Q: Which surface does the binder cover? The target is a haloacid dehalogenase superfamily protein (subfamily IA, variant 3) from Pseudarcicella.

Target: MTEKFGLIFDMDGTMIDNMMIHHRAWQKKLSEIGLELSLEEVIAKCHGLNDDILVRLFGDKYTFEERDRISAEKEAIYRAVFLPDLKLIEGLPAMLEEAAKLGIPMGIGTAARSENVDYLLDNLNIRHYFKAIVSDVDVQKGKPDPEVFFKVAQQLEISHSNCLVFEDSPTGAKTALNAGMKAIILTTTHKAEEFSSFESVLKCIDNYTEISLTEELEQLLVVNS

Starting binder: SEERRRRDEDNRRIRARLKAILAEMKELKRASRGAGPEGKRRAKARVAELIREYQEISDQLQN

A model of the two together, with the target as the first chain:
């Protein structure tokens, strides 16, 4: 293991501001299978894992195989709907380039399906920035279990305390805490007040133009020394 | 062995430089608090150089 520092990114809500697109994709898919919900109703009811959502909405109407197919189709709708607007959160492209120039390895630790990770990385041509990519298929336990971030850190060859995590959710902040890592929160999905009790959270930002990478790493190096 | 001795000497030299880098960054942070915009810009540029060196020489440590 080395003294180096590295960055770990969650994907949804952290690299891309995409939660409303997921809600619209659910609305469209549910309409296709006979359930008309307003967007407000989708937001209220379509949270958590896709299979849990389908069980919540339909009970035992569909088999697991049917729910898996519906879920895959919803994700395909998401990818099609998002494509014209697919972009990184403001400031992130510059920060990825800066981190690469500074020799700071970067990885992705996400609950997302590998198809959605590939979609992002390949359409935006940013795969080359990431030395580690850990998605849903690579872990046995989901967040807030720290497994996902431990696997990123291992592939980056970085000590846990030298990782800086970017996340957007209380579950993600708890994952970073459980991993022994400091975090910066993107307020794309949750308000800053929801993070006030997490000592692992250094700050909350609306987008990446609000921080200087060198200043954040300087502070982390000083705190860890 | 000579190989172990050389590795240990190289590692000590690298760790001493890492410690010196951390000390310089702490001093730059302290000195820049009262600096004007040009002084802060120079401090930021120096910190970036120090971080780059820190990352590069950390890769040279041998187990």
């Amino acid at each position: 293991m080395t003294e180096k520092f590295g960055l770990i990114f969650d994907m949804d809500g952290t690299m891309i501001d995409n939660m409303m697109i997921h809600h619209r994709a659910w609305q469209k898919k549910l309409s296709e299978i006979g359930l008309e919900l307003s967007l407000e109703e989708v937001i209220a009811k379509c949270h958590g894992l896709n299979d849990d959502i389908l069980v919540r909405l339909f009970g035992d109407k569909y088999t697991f195989e049917e729910r898996d197919r519906i879920s895959a189709e919803k994700e395909a709708i998401y990818r099609a709907v998002f494509l014209p607007d697919l972009k990184l959160i403001e400031g992130l492209p510059a920060m990825l380039e800066e981190a690469a120039k500074l020799g700071i390895p970067m990885g992705i630790g996400t609950a997302a399906r590998s198809e959605n990770v590939d979609y992002l990385l390949d359409n935006l041509n940013i795969r080359h920035y990431f030395k580690a990519i850990v998605s849903d298929v690579d872990v046995q336990k989901g967040k807030p279990d720290p497994e996902v971030f431990f696997k990123v850190a291992q592939q980056l060859e970085i000590s846990h305390s030298n990782c800086l995590v970017f996340e957007d959710s209380p579950t993600g902040a708890k994952t970073a805490l459980n991993a022994g890592m400091k975090a910066i929160i993107l307020t794309t999905t949750h308000k800053a007040e929801e993070f006030s009790s997490f000592e692992s959270v250094l700050k909350c930002i609306d987008n990446y133009t609000e921080i200087s990478l060198t200043e954040e790493l300087e502070q982390l190096l000083v705190v860890n020394s | 062995s000579e190989e172990r001795r050389r590795r240990d000497e190289d590692n000590r030299r690298i760790r001493a430089r890492l410690k010196a880098i951390l000390a310089e960054m702490k001093e730059l942070k302290r000195a820049s608090r009262g600096a004007g915009p040009e002084g802060k810009r120079r401090a930021k540029a120096r910190v970036a150089e120090l971080i780059r060196e820190y990352q590069e020489i950390s890769d040279q440590l041998q187990n």

A: Its two helices lie across the target's N-terminal segment (Glu3 to Phe5), the stretch from Lys101 to Ile104, and the C-terminal helix and tail (Thr214 to Ser225). All structures and outcomes here are computed, with a model judging each interface in place of a measurement.

Q: With the starting binder as the reference, what does K29N+K44H+Y54L do?

A: It gives a large predicted loss, and the model cannot place the binder reliably. Binder Lys29 and Lys44 only graze the target in the reference, whereas Tyr54, in the second helix, rests against target Glu3, Phe5 and Leu221. Losing that ring is a plausible cause, though it is not isolated.

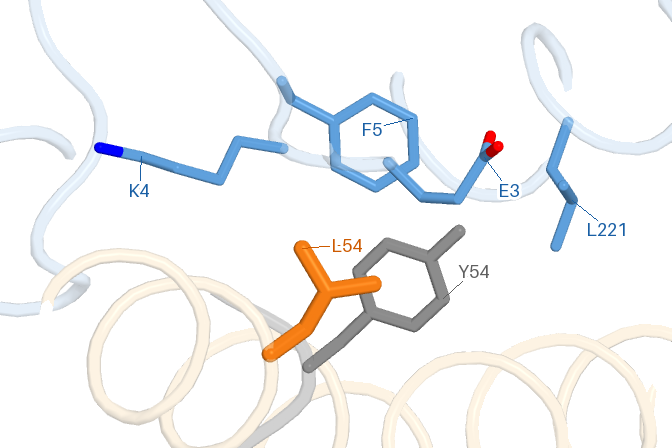
Y54L near target Glu3, Phe5 and Leu221, with the old side chain gray, the new one orange and target residues blue. The close-ups each come from a single predicted structure, whose polar contacts are dashed; only those that persist from model to model count as bonds in the text.

Q: What about L22K+R33K, in the first helix?

A: Predicted binding is improved, and this becomes the reference. Binder Lys22 lies against target Leu221 as leucine did, which lysine's long carbon stem allows. Position 33 stays off the interface, so the contacts leave the gain unexplained.

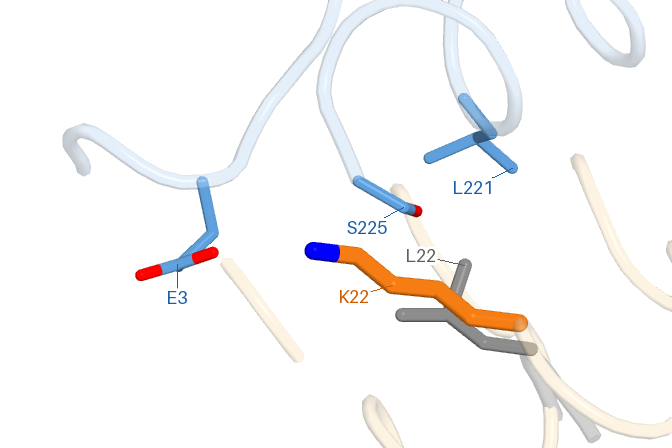
L22K beside target Glu3, Leu221 and Ser225.

Q: How does R42A+Y54H fare?

A: It is predicted to be tolerated, with no clear gain, so the reference stays. Binder His54 still touches target Glu3 and Phe5, but lacks tyrosine's hydrogen bonds to Glu3 and its reach to Leu221. Position 42 makes no lasting contact.

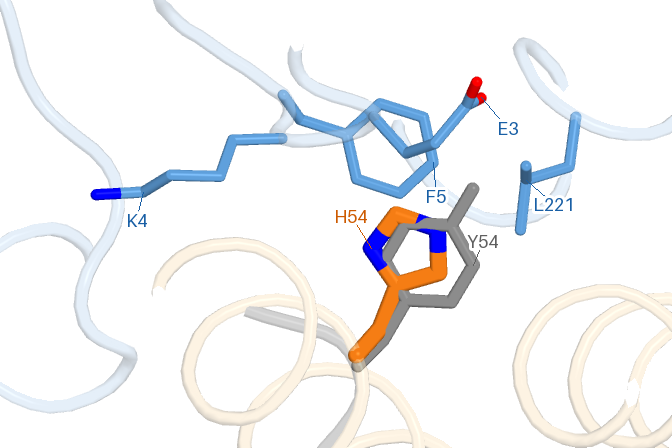
Y54H with target Glu3, Phe5 and Leu221.

Q: And R15M+L28F?

A: This design is predicted to bind more weakly. Binder Met15 picks up a contact with target Glu3, while Phe28 loses leucine's light touch on target Glu218. Removing a positive charge near Glu3 may cost something, although Arg15 has no stable contact in the reference.

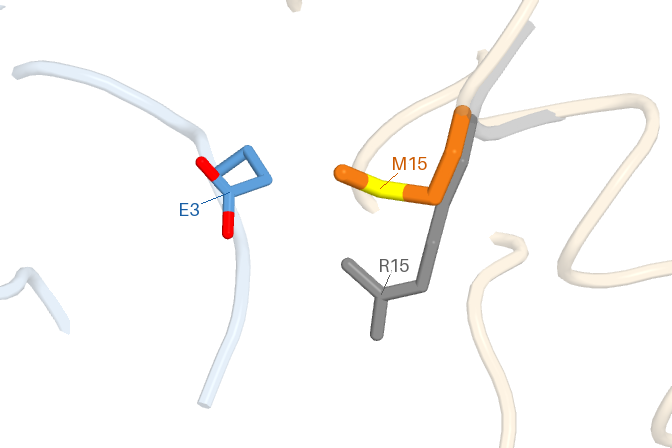
R15M near target Glu3.

Q: What happens with K26Y+L28H+K44L?

A: Predicted binding is reduced. Binder Tyr26 only brushes target Glu218 and Val222, and His28 is out of contact. Leu44 meets target Glu215, where lysine skimmed Ser212 and Thr214. A nonpolar side chain may suit that polar patch poorly.

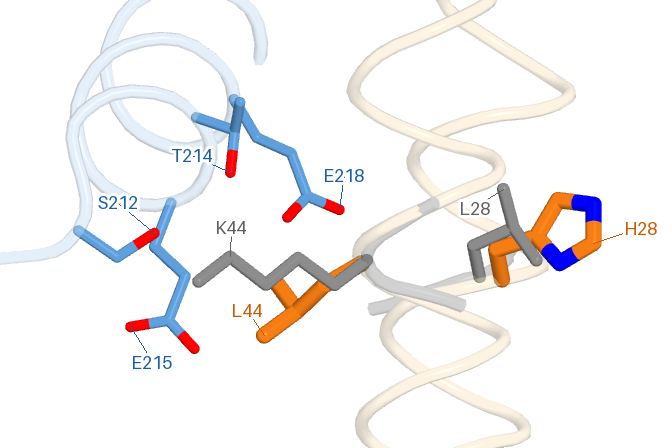
K44L and L28H near target Ser212, Thr214, Glu215 and Glu218.

Q: Does R4E+L18I change anything?

A: Predicted binding is essentially unchanged, and the reference stands. Binder position 4 is away from the target, and Ile18 gives up leucine's contact with target Glu3, which therefore seems dispensable.

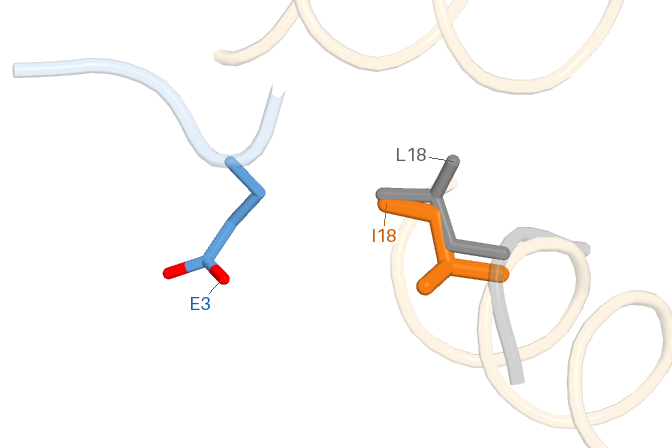
L18I beside target Glu3.

Q: What of L18I+M25A+K26R?

A: That is a predicted gain, making it the new reference. Binder Arg26 settles against target Val222 and hydrogen-bonds to Ser225, both of which lysine only grazed. Ala25 trades methionine's packing against target Leu221 for light contacts, and Ile18 just reaches Glu3. Binder Lys22 now meets target Ser225, while Lys44 engages Ser212 and Thr214. The smaller residue at 25 may let the helices sit closer, but the credit cannot be divided.

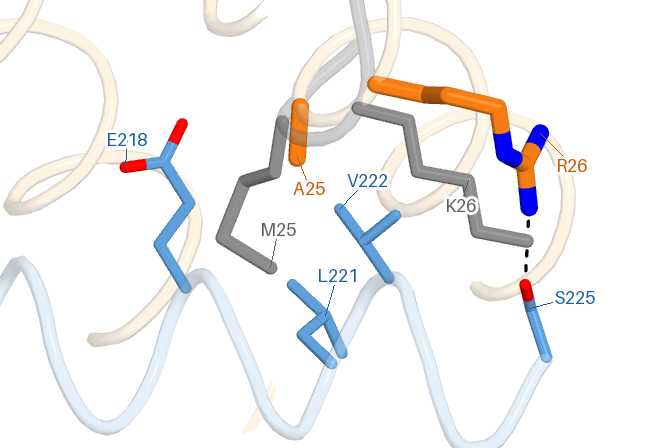
K26R and M25A facing target Glu218, Leu221, Val222 and Ser225.

Q: How does D10N+Y54H compare?

A: It is expected to hurt. Binder His54 keeps tyrosine's contacts, including the hydrogen bond to the target Glu3 backbone, and position 10 stays off the interface. Binder Ile18 and Lys22 even gain contacts with Glu3, so the contacts do not account for the loss.

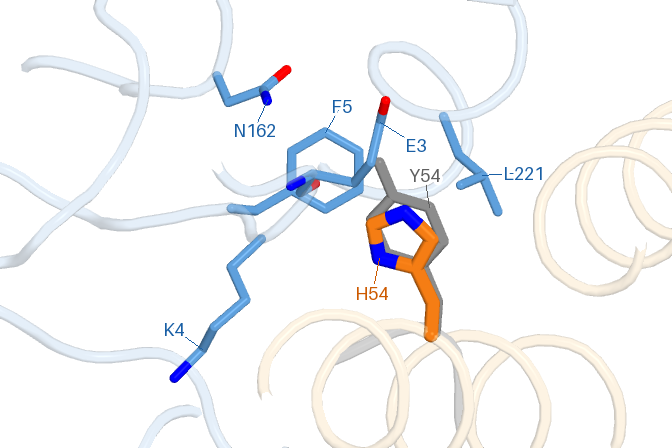
Y54H among target Glu3, Phe5 and Leu221.

Q: And K22L+S58N?

A: A large loss is predicted. Binder Leu22 keeps lysine's contacts with target Leu221 and Ser225, and Asn58 touches target Glu3 as well as Lys4. Farther along, binder Lys44 loses target Ser212 and Thr214, and Val47 also loses Thr214. The bulkier residue at 58 might tilt the second helix, or the charge at 22 might matter.

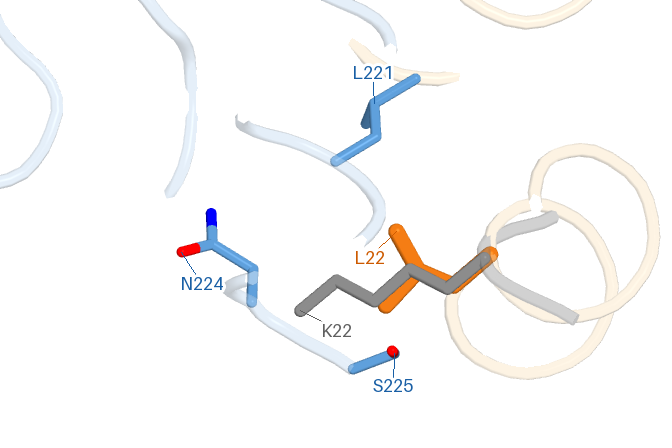
K22L near target Leu221, Asn224 and Ser225.

Q: What do the aromatic rings of K22F+K29Y do?

A: They are predicted to be very damaging, leaving the binding position uncertain. In the reference, binder Lys22 lies along target Leu221 and Ser225, and Lys29 is close to Glu218 and Gln219. Rigid rings may fit this exposed helix less well than flexible, charged chains.

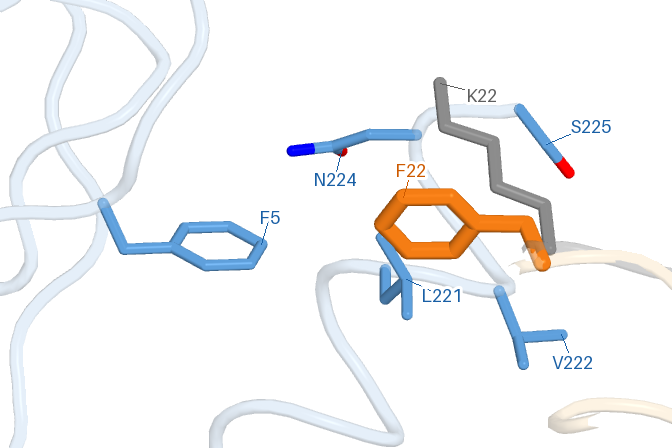
K22F, overlaid on the reference pose, with target Leu221, Val222 and Ser225.

Q: What about A43I+I57L, in the second helix?

A: The pair is expected to help and is carried into the reference. Neither position holds a contact with the target, and binder Gln55 loses its packing against target Gly103. An effect on the binder's own helices is possible, but the contacts offer no explanation.

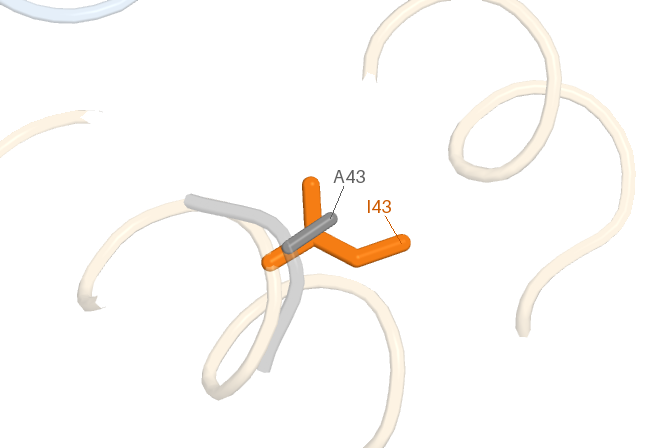
A43I, with no target residue close enough to draw.

Q: How does A25H+S58K fare?

A: It is predicted to bind much more weakly, with no dependable placement. Binder Ala25 sits near target Glu218, Leu221 and Val222, and Ser58 against target Lys4. Larger side chains could crowd both sites, and Lys58 would bring like charges together.

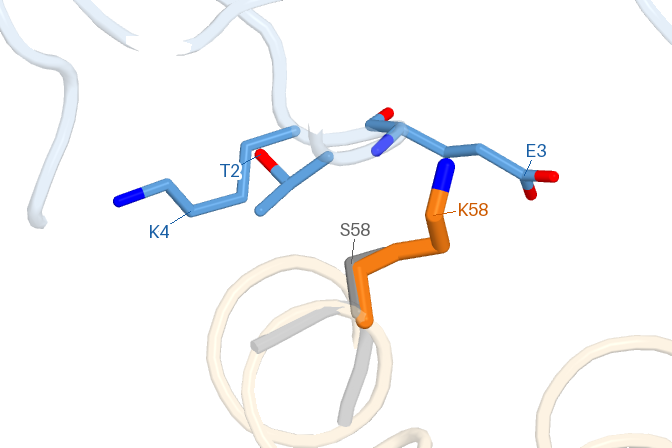
S58K, overlaid on the reference pose, beside target Thr2, Glu3 and Lys4.

Q: And K29M+K44I+I51M?

A: Predicted binding is sharply reduced. Binder Met29 adds packing along the target's C-terminal helix but loses the hydrogen bond to Gln219, and Ile44 loses the one to target Ser212. Binder Met51 keeps target Leu217 and exchanges Thr214 for Phe5, which binder Gln55 no longer rests against. The added nonpolar contact apparently cannot make up for these losses.

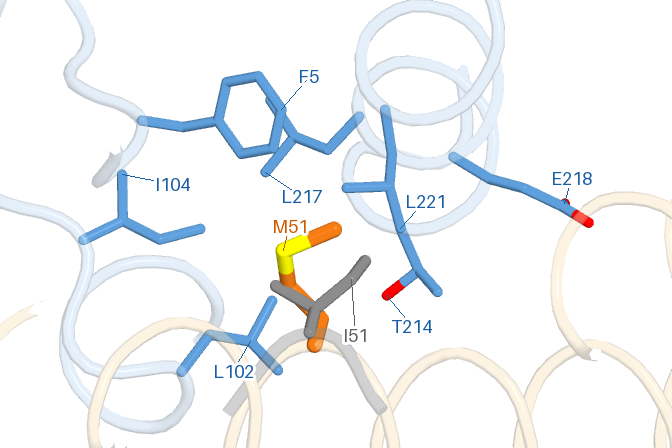
I51M among target Phe5, Thr214 and Leu217.

Q: Does the conservative pair R52K+Q55N matter?

A: It gives a predicted loss. Binder Lys52 touches target Leu102 as arginine did. Asn55 keeps the hydrogen bond to the target Phe5 backbone, but loses the one to Gly103 and the contact with Ile104. Glutamine's extra carbon probably lets it bridge the two segments.

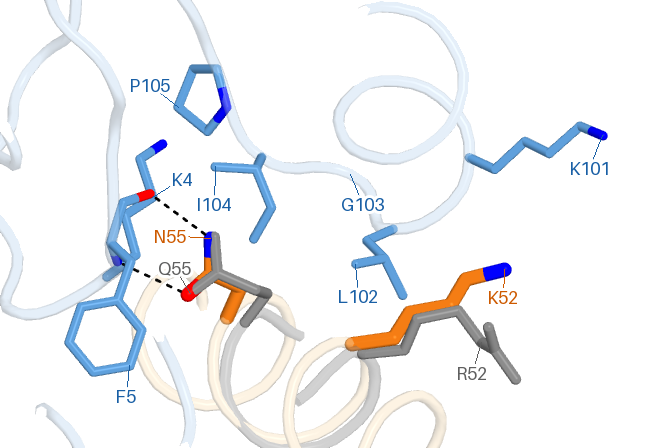
Q55N and R52K near target Phe5, Leu102, Gly103 and Ile104.

Q: What does A25K+A48E do?

A: It is expected to hurt badly, and no trustworthy arrangement emerges. Both binder alanines face the target, Ala25 toward Leu221 and its neighbors, Ala48 toward Leu102 and Thr214. Long, charged replacements may be hard to accommodate there.

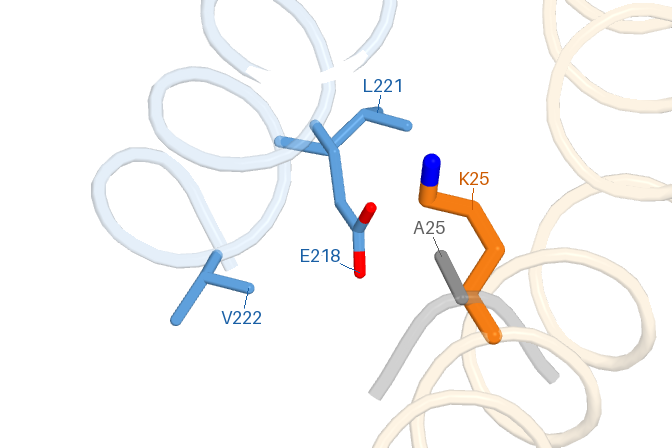
A25K facing target Glu218, Leu221 and Val222.

Q: And R26S+A48V?

A: Predicted binding is reduced. Binder Ser26 only skims target Val222 and loses the hydrogen bond to Ser225, presumably being too short. Binder Val48 gains packing against target Thr214, but Lys44 loses it, and Lys29 drops its bond to target Gln219.

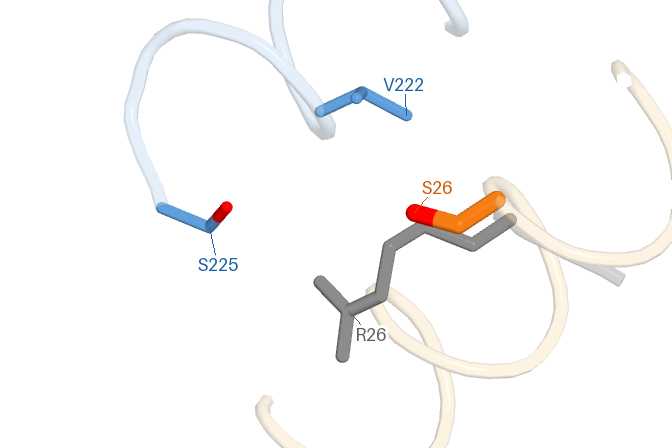
R26S near target Val222 and Ser225.

Q: What comes of A25G+R52Y?

A: These mutations are predicted to be damaging. Binder Gly25 no longer reaches target Leu221, Tyr52 keeps the contact with target Leu102, and Lys44 slips off target Thr214. Glycine also tends to destabilize helices, which may contribute.

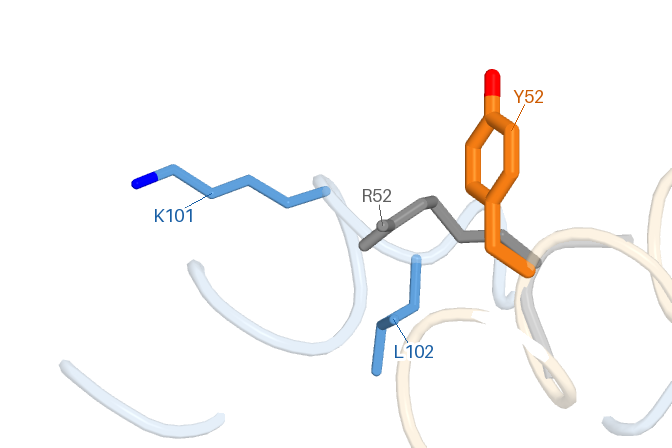
R52Y beside target Lys101 and Leu102.

Q: How about R26M+D59Y?

A: The predicted loss is large. Binder Met26 still covers target Val222 but loses the hydrogen bond to Ser225, and Tyr59 touches target Lys4 without aspartate's salt bridge. Binder Lys44 also leaves target Thr214. Contact alone seems a poor substitute for the polar pairings.

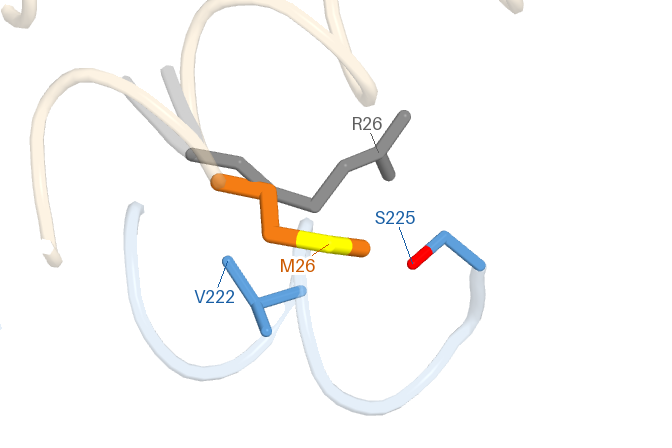
R26M beside target Val222 and Ser225.

Q: Which design is best overall?

A: The one carrying L18I+L22K+M25A+K26R+R33K+A43I+I57L, which is predicted to bind far more tightly than the start, with a confidently modelled interface.

Final binder: SEERRRRDEDNRRIRARIKAIKAEARELKRASKGAGPEGKRRIKARVAELIREYQELSDQLQN

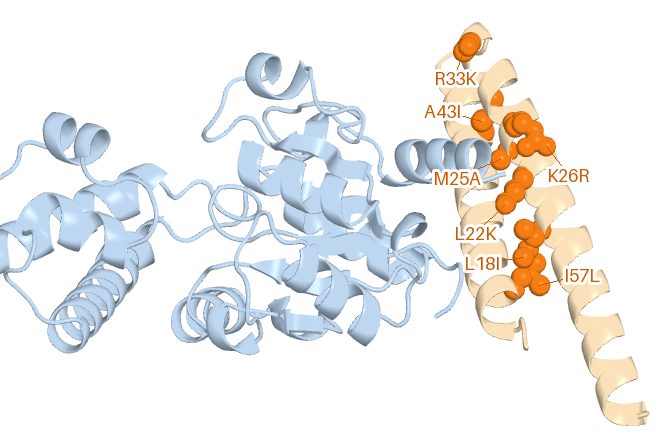
The final complex, with the target pale blue, the binder pale orange and side chains that differ from the start as orange spheres.

Q: What does this target want from a binder?

A: Along the target's C-terminal region, the predictions favor long side chains with charged tips: binder Lys22 over Leu221, Arg26 reaching Val222 and Ser225, Lys29 at Gln219, and Lys44 at Ser212. Binder Val47 and Ile51 supply nonpolar packing around target Thr214, Leu217 and Glu218, while Arg52 covers Leu102.

At the target's N-terminal segment, they favor binder Tyr54 against Glu3 and Phe5, Gln55 bridging the backbones of Phe5 and Gly103, and an acidic Asp59 opposite Lys4.

They disfavor designs that enlarge binder Ala25, Ala48 or Ser58, put glycine at 25, or trade hydrogen bonds and salt bridges for nonpolar contact. Because the mutations come in groups, each single-position preference remains an inference.